Researcher: The target is an Actinoplanes protein containing a histidine kinase/HSP90-like ATPase domain, and the binder is a nanobody.

Target sequence: MSPLRMLAPPAHTRVLLTWELTSDTDLRVVRDGILRYLVSVSPGPEDPSAGPAVAEAICLVMTELAGNALRHGSPPVVVRLLSDEACYLLDVSDHDVDGVPRQPEPHPDFRAGGRGLRIALSMAEQVCWHVDGDAKHVWATFRRHDVVPPC

Starting nanobody: EVQLVESGGGVVQPGGSLRLSCAASGFTLKFWAMYWYRQAAGIERELIASIEPDGTTDYVKSVKGRFTISRDNSENTMYLQMNSLRAEDTGLYYCAKLRDGINNDADPNDYENFYWGQGTLVTVSS

Co-folded model of the target and the binder:
């Protein structure tokens, strides 16, 4: 597997949502919260059950990154959604600062979610990682649907 | 379980100082925006200070320059240093943490969005 690029995230994002996971938590709660928030700020015209396409991408990437951190990282696992005027940023952190995150490839570790992980990571504009103190962060960016894009 | 325990309240004269503490357990304080509220008799809780995970602080006008919010991440504890206390500062002081998955821009007066401590009483009396 190839290592993800190490790069600090954009400096001017604002935290929108946070979850702190300490055990094998059902990631569905996090996914549903992200979806509800993003639908609420970008409402479709009379179809409240529809989420924006960016919300689906964020939720798939969140599931793969947070699932990986819960299986292979060190708790607590923190999931954040952040934004600036142009982008959403998903940040997943844990305390395994020595483990280098790797891009998924066809491989035995490509288990029940491995093919989905490759597809999910292809949905982000950028996926990188960095260490900040005692926490390792894997972060991904996504264009906001309703803004001029310079992610 | 999330718990917040405030301490350090007491009786002081006008112009005096107090340092409040908020001991946190059940979550990792450094990852969360944290808040101080106060409640004077007969009114609702008001947000007075905040500290973001990156250390950025903000204050309401009536306390800015007199109060300082801070934290010690190794002790999982937040503080409020209160200087130049006035009679109007009398009240019950609470620390607060936003519940998981609640929008950070949510109305600070929607108190169900937060976990709360029991509060610590500050009395500024002449």
């Amino acid at each position: 597997m190839s290592p993800l690029r190490m790069l600090a995230p954009p400096a001017h994002t604002r935290v929108l949502l946070t979850w702190e996971l300490t055990s094998d938590t059902d990631l569905r709660v996090v996914r549903d919260g992200i979806l509800r928030y993003l639908v609420s700020v970008s409402p479709g015209p009379e179809d409240p059950s529809a989420g924006p396409a960016v919300a689906e991408a964020i939720c798939l990437v969140m599931t793969e990154l947070a699932g990986n951190a819960l299986r292979h990282g060190s708790p607590p696992v923190v999931v954040r959604l952040l934004s600036d005027e142009a982008c959403y940023l998903l940040d997943v952190s844990d305390h395994d600062v020595d483990g280098v995150p790797r891009q998924p490839e066809p491989h035995p570790d490509f288990r029940a979610g491995g093919r989905g992980l490759r597809i999910a990571l292809s949905m982000a504009e950028q996926v990188c990682w960095h260490v900040d103190g005692d926490a390792k962060h894997v972060w991904a960016t996504f264009r906001r649907h309703d803004v001029v894009p310079p992610c | 379980e999330v718990q917040l325990v405030e301490s350090g309240g007491g009786v002081v004269q006008p112009g005096g100082s107090l340092r409040l503490s908020c001991a946190a357990s059940g979550f990792t304080l450094k990852f969360w925006a944290m808040y101080w509220y106060r409640q004077a008799a007969g009114i609702e809780r008001e947000l007075i200070a905040s500290i973001e995970p990156d250390g950025t602080t903000d204050y309401v006008k009536s306390v800015k320059g007199r109060f300082t919010i801070s934290r010690d991440n190794s002790e999982n504890t937040m503080y409020l240093q209160m200087n130049s206390l006035r009679a109007e500062d009398t009240g019950l002081y609470y620390c607060a943490k936003l519940r998981d998955g609640i929008n950070n821009d949510a109305d600070p007066n929607d108190y169900e969005n937060f976990y709360w401590g029991q509060g610590t009483l500050v009395t500024v009396s002449s």

Where is the site?

Modeller: It covers the target strand from V15 to E20, strand residues V78 and R80, helix residue Y37, and loop residues P76, H95 and D134. Numbering runs sequentially along each chain, without an antibody scheme. All structures and outcomes here are computed, and none has been checked by experiment.

Researcher: Taking the best design so far as the baseline each time, what does the nanobody swap N103P do?

Modeller: N103, in CDR3, rests against target Y37. The predicted effect is positive, and this design becomes the baseline. Proline reaches target L17 as well as Y37, although binder N104 stops packing against target L16 and binder D105 loses its salt bridge to target R14. A rigid, nonpolar ring probably suits this hydrophobic patch.

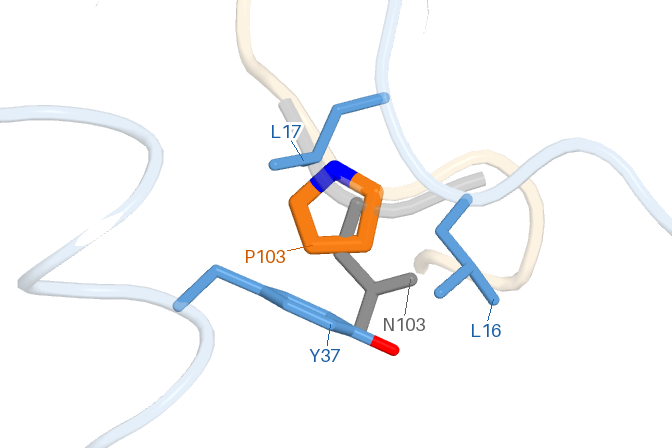
N103P beside target L16, L17 and Y37, with the old side chain gray, the new one orange and target residues blue. These views use one predicted model apiece and draw its polar contacts as dashes; some don't hold up in repeat predictions, and the text doesn't count them.

Researcher: What about F27N in CDR1?

Modeller: F27 only grazes target E20. The predicted effect is about neutral, so the baseline stays. Asparagine is similarly peripheral, which may be why little changes.

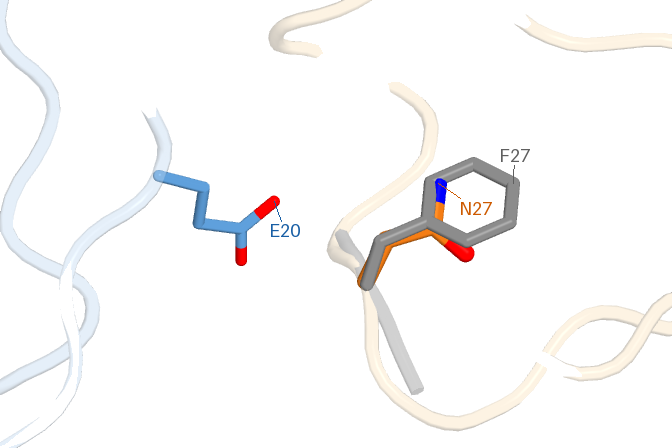
F27N near target E20.

Researcher: And W32R, in the same loop?

Modeller: W32 lies against target T18, W19 and E20, and hydrogen-bonds to E20. The calculation strongly disfavors the swap. The nanobody can no longer be placed reliably, perhaps because flexible, charged arginine cannot replace a broad aromatic surface on the strand.

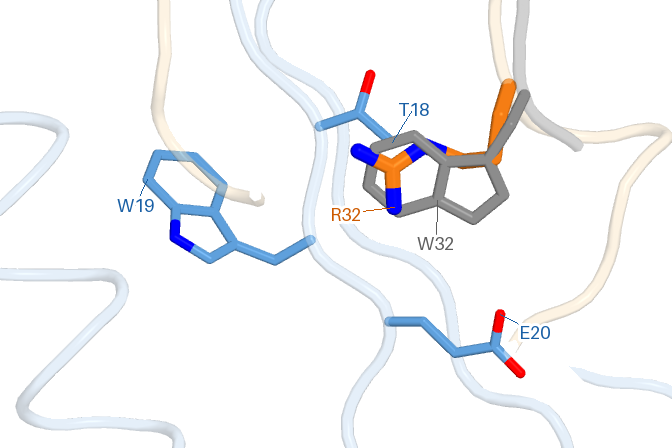
W32R with target T18, W19 and E20.

Researcher: How does D100K fare?

Modeller: D100, in CDR3, contacts target W19 and hydrogen-bonds to the backbone of E20. The predicted effect is strongly negative, with no dependable pose. Lysine is longer and oppositely charged, and probably cannot reproduce that backbone bond.

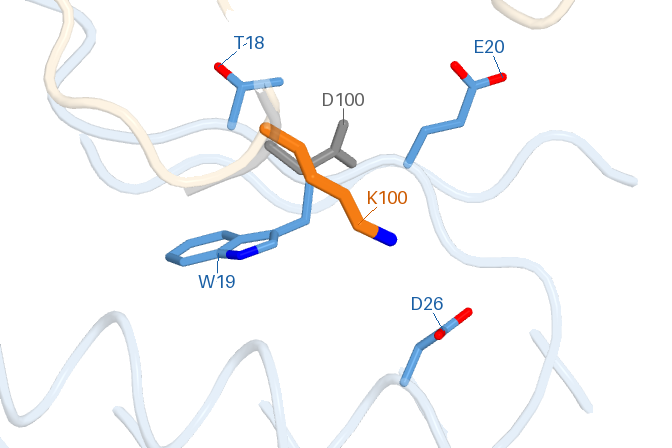
D100K with target T18, W19, E20 and D26.

Researcher: What happens with P103S?

Modeller: P103 sits against target L17 and Y37. Serine is heavily disfavored, and the arrangement of the complex becomes uncertain. A small polar residue likely gives up both the ring's nonpolar contact and its restraint on the loop.

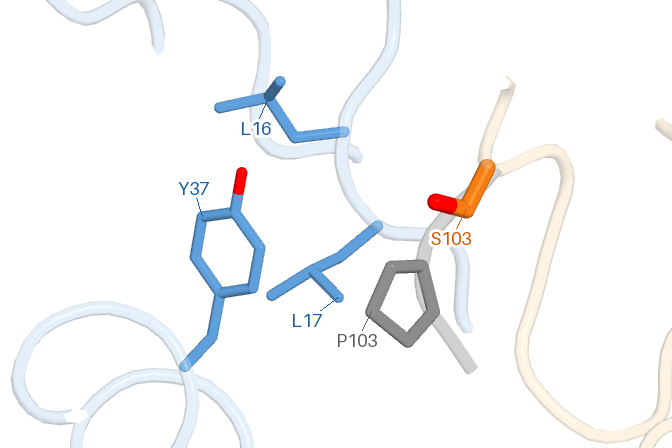
P103S laid onto the earlier design's pose, with target L16, L17 and Y37.

Researcher: Suppose K30R and P103Y come together?

Modeller: K30, in CDR1, forms a salt bridge with target D134, while P103 meets target L17 and Y37. The pair has a large negative predicted effect. Yet arginine keeps the bridge, tyrosine keeps the packing and hydrogen-bonds to target S40, and binder N104 regains its packing against target L16. These contacts don't explain the result, and neither swap can be blamed alone.

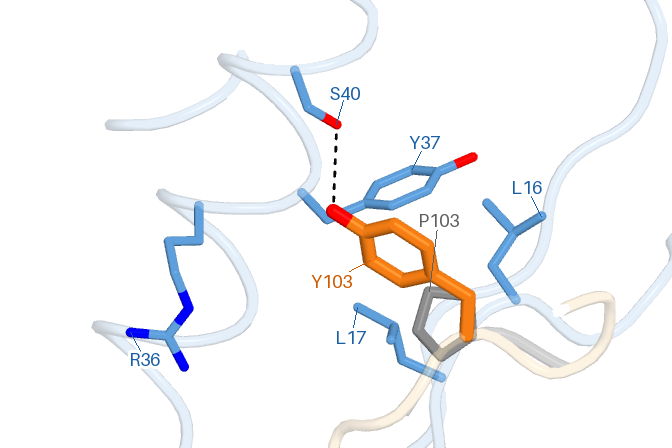
P103Y with target L16, L17, R36, Y37 and S40.

Researcher: What does G101S do?

Modeller: G101, in CDR3, hydrogen-bonds backbone to backbone with target T18. This design is strongly disfavored by the calculation and has no trustworthy placement. Pairing so closely with the strand may require glycine's small size or its unusual range of backbone angles.

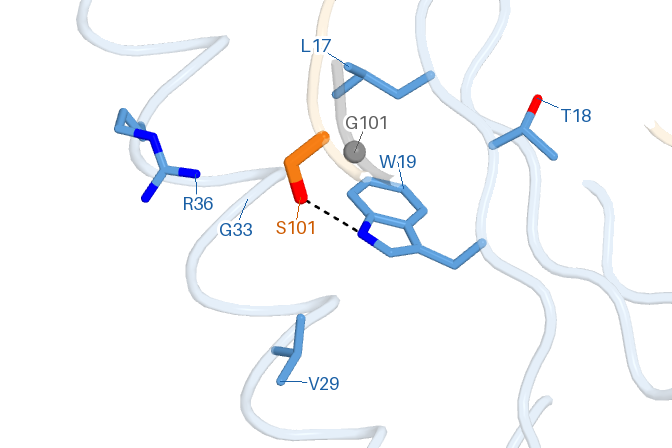
G101S with target L17, T18, W19, V29, G33 and R36.

Researcher: And K30N?

Modeller: K30 pairs with the negative charge of target D134. The predicted effect is negative, so lysine stays. Asparagine makes no persistent target contact, presumably because it is shorter and lacks the complementary charge.

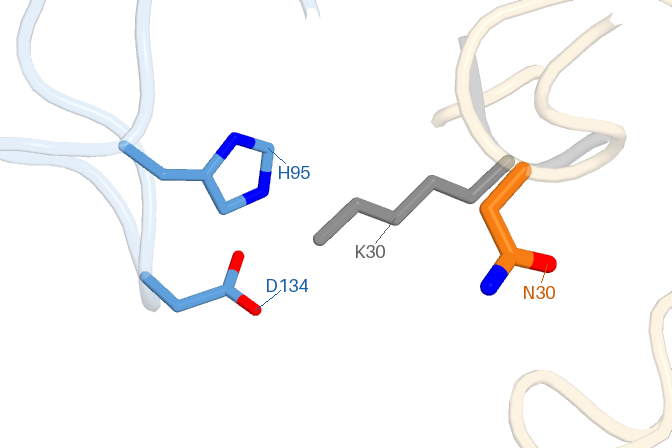
K30N near target H95 and D134.

Researcher: How about I102V with N104H, both in CDR3?

Modeller: I102 lightly brushes target L16 and L17. N104 leans on target V15 and shares a backbone hydrogen bond with L16. The calculation favors the pair, and both enter the baseline. Valine remains marginal, while histidine keeps the backbone bond and packs against L16 instead of V15. Its ring may fit the strand better, but the swaps' contributions cannot be separated.

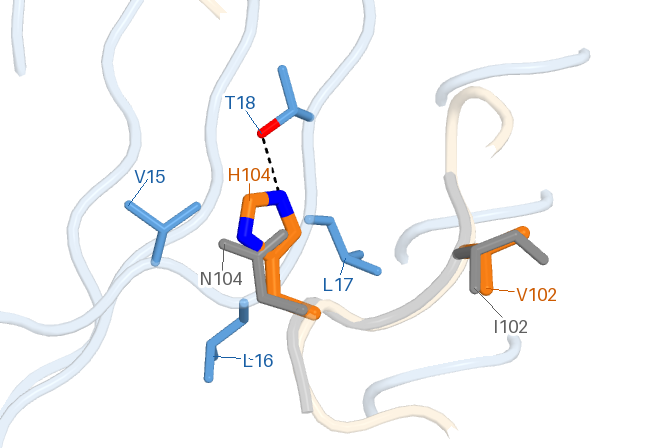
N104H and I102V with target V15, L16, L17 and T18.

Researcher: What follows from H104P?

Modeller: H104 has that packing and backbone bond with target L16. Proline is disfavored here, and only skims target V15 and L16. It has no backbone NH to donate and restricts the chain's shape, either of which could break the pairing.

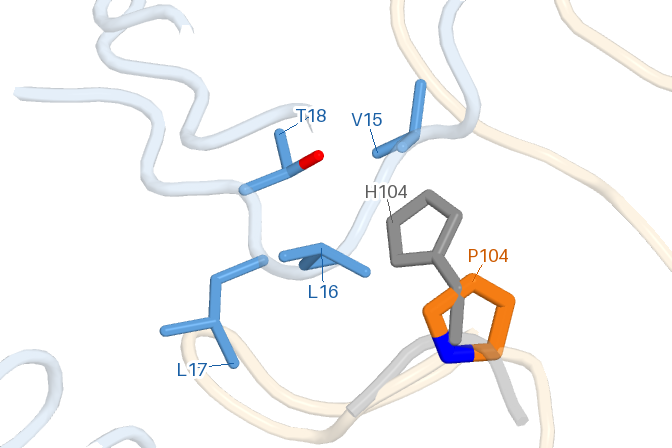
H104P with target V15, L16, L17 and T18.

Researcher: Back in CDR1, what about T28R?

Modeller: T28 hydrogen-bonds to target E20 through both backbone and side chain. The swap's predicted effect is negative. Arginine keeps the backbone bond, reaches target P76 and H95, and hydrogen-bonds to H95, but the side-chain bond to E20 is gone. Threonine's short-range hydroxyl bond seems worth more than the new contacts of a long, flexible chain.

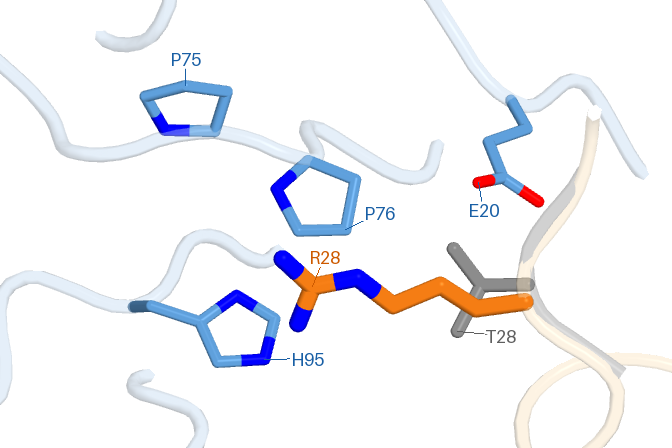
T28R with target E20, P75, P76 and H95.

Researcher: How does D100E compare with the baseline?

Modeller: D100 sits against target W19 and bonds to the backbone of E20. Glutamate is strongly disfavored, leaving no reliable model of the complex. The charge is unchanged, so alongside D100K this suggests that aspartate's exact reach matters.

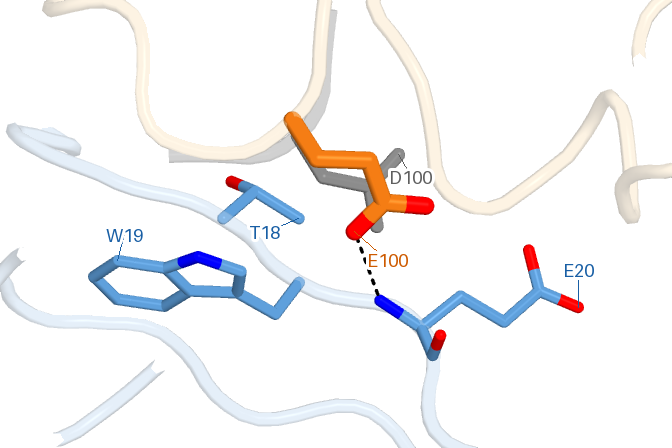
D100E with target T18, W19 and E20.

Researcher: And P53A, in CDR2?

Modeller: P53 makes only glancing contact with target R80. The predicted effect is positive, and alanine joins the baseline. Its contact with R80 is just as faint, so the contacts offer no explanation. It might let the loop settle more comfortably.

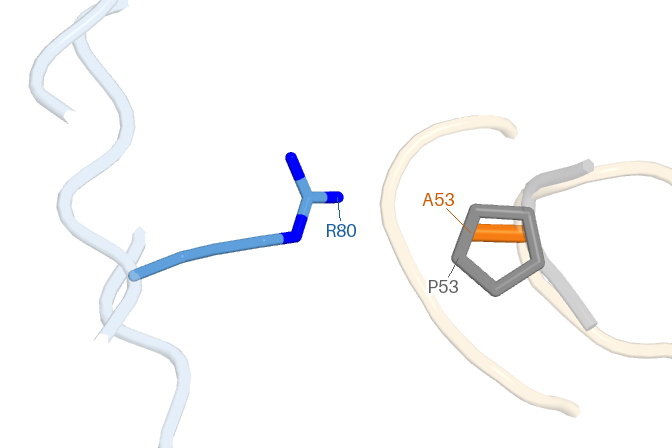
P53A near target R80.

Researcher: What does F27N do on this baseline?

Modeller: F27 still just brushes target E20. This time the calculation disfavors the swap, so phenylalanine stays. Asparagine gains a hydrogen bond to E20, which doesn't account for the decline. Since the same swap is about neutral on the earlier baseline, its effect may depend on the rest of the sequence.

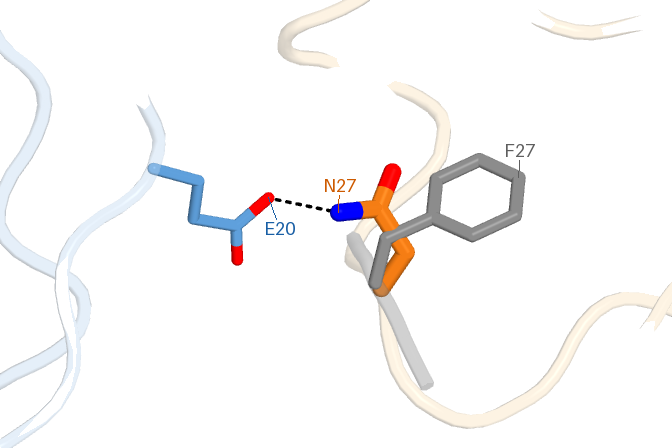
F27N beside target E20.

Researcher: What about H104M?

Modeller: In this baseline, H104 lies against target V15 and L16, pairs with the L16 backbone and hydrogen-bonds to T18. Methionine has a strongly negative predicted effect, and no convincing pose emerges. Unlike histidine or asparagine, it is a poor hydrogen-bond partner, so nonpolar bulk alone seems insufficient here.

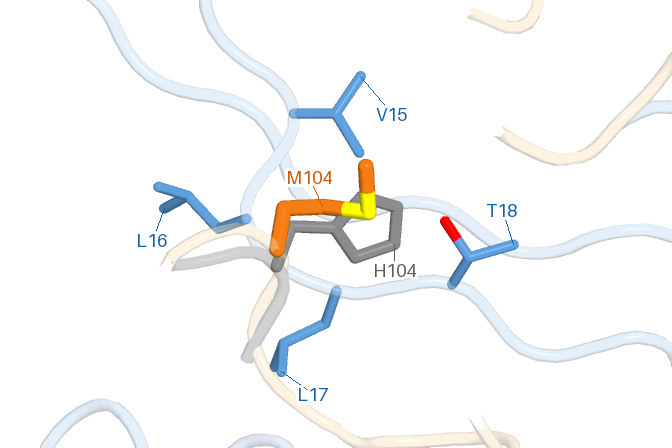
H104M with target V15, L16, L17 and T18.

Researcher: Which design ranks best overall?

Modeller: The one carrying P53A, I102V, N103P and N104H. The calculation strongly favors it over the start and predicts its interface with confidence.

Final nanobody: EVQLVESGGGVVQPGGSLRLSCAASGFTLKFWAMYWYRQAAGIERELIASIEADGTTDYVKSVKGRFTISRDNSENTMYLQMNSLRAEDTGLYYCAKLRDGVPHDADPNDYENFYWGQGTLVTVSS

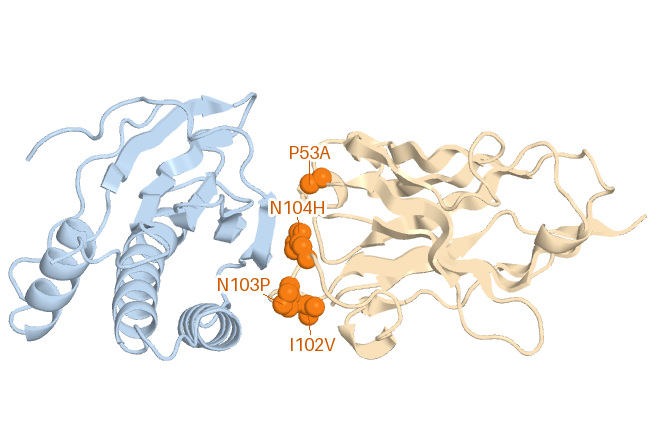
The final complex, with the target pale blue, the binder pale orange and side chains that differ from the start as orange spheres.

Researcher: So what does this target want from a binder?

Modeller: The predictions favor an interface carried by CDR1 and CDR3. In CDR1, that means threonine at 28 for target E20, a positive side chain at 30 for target D134, and tryptophan at 32 across target T18 to E20. Binder F31 also covers target P76, V78 and H95 and bonds through its backbone to R80, though no swap tests it.

In CDR3, they favor following the target strand closely: short aspartate at 100, glycine at 101, proline at 103 against target L17 and Y37, and a residue at 104, such as histidine, that both packs and hydrogen-bonds. Alanine at binder position 53 is favored despite minimal contact.

They argue against lengthening binder D100, adding a side chain to G101, putting arginine at 28 or 32, dropping the charge at 30, or using serine at 103 and proline or methionine at 104. Extra contacts alone don't ensure a better prediction, and side-chain fit and backbone pairing appear to matter more.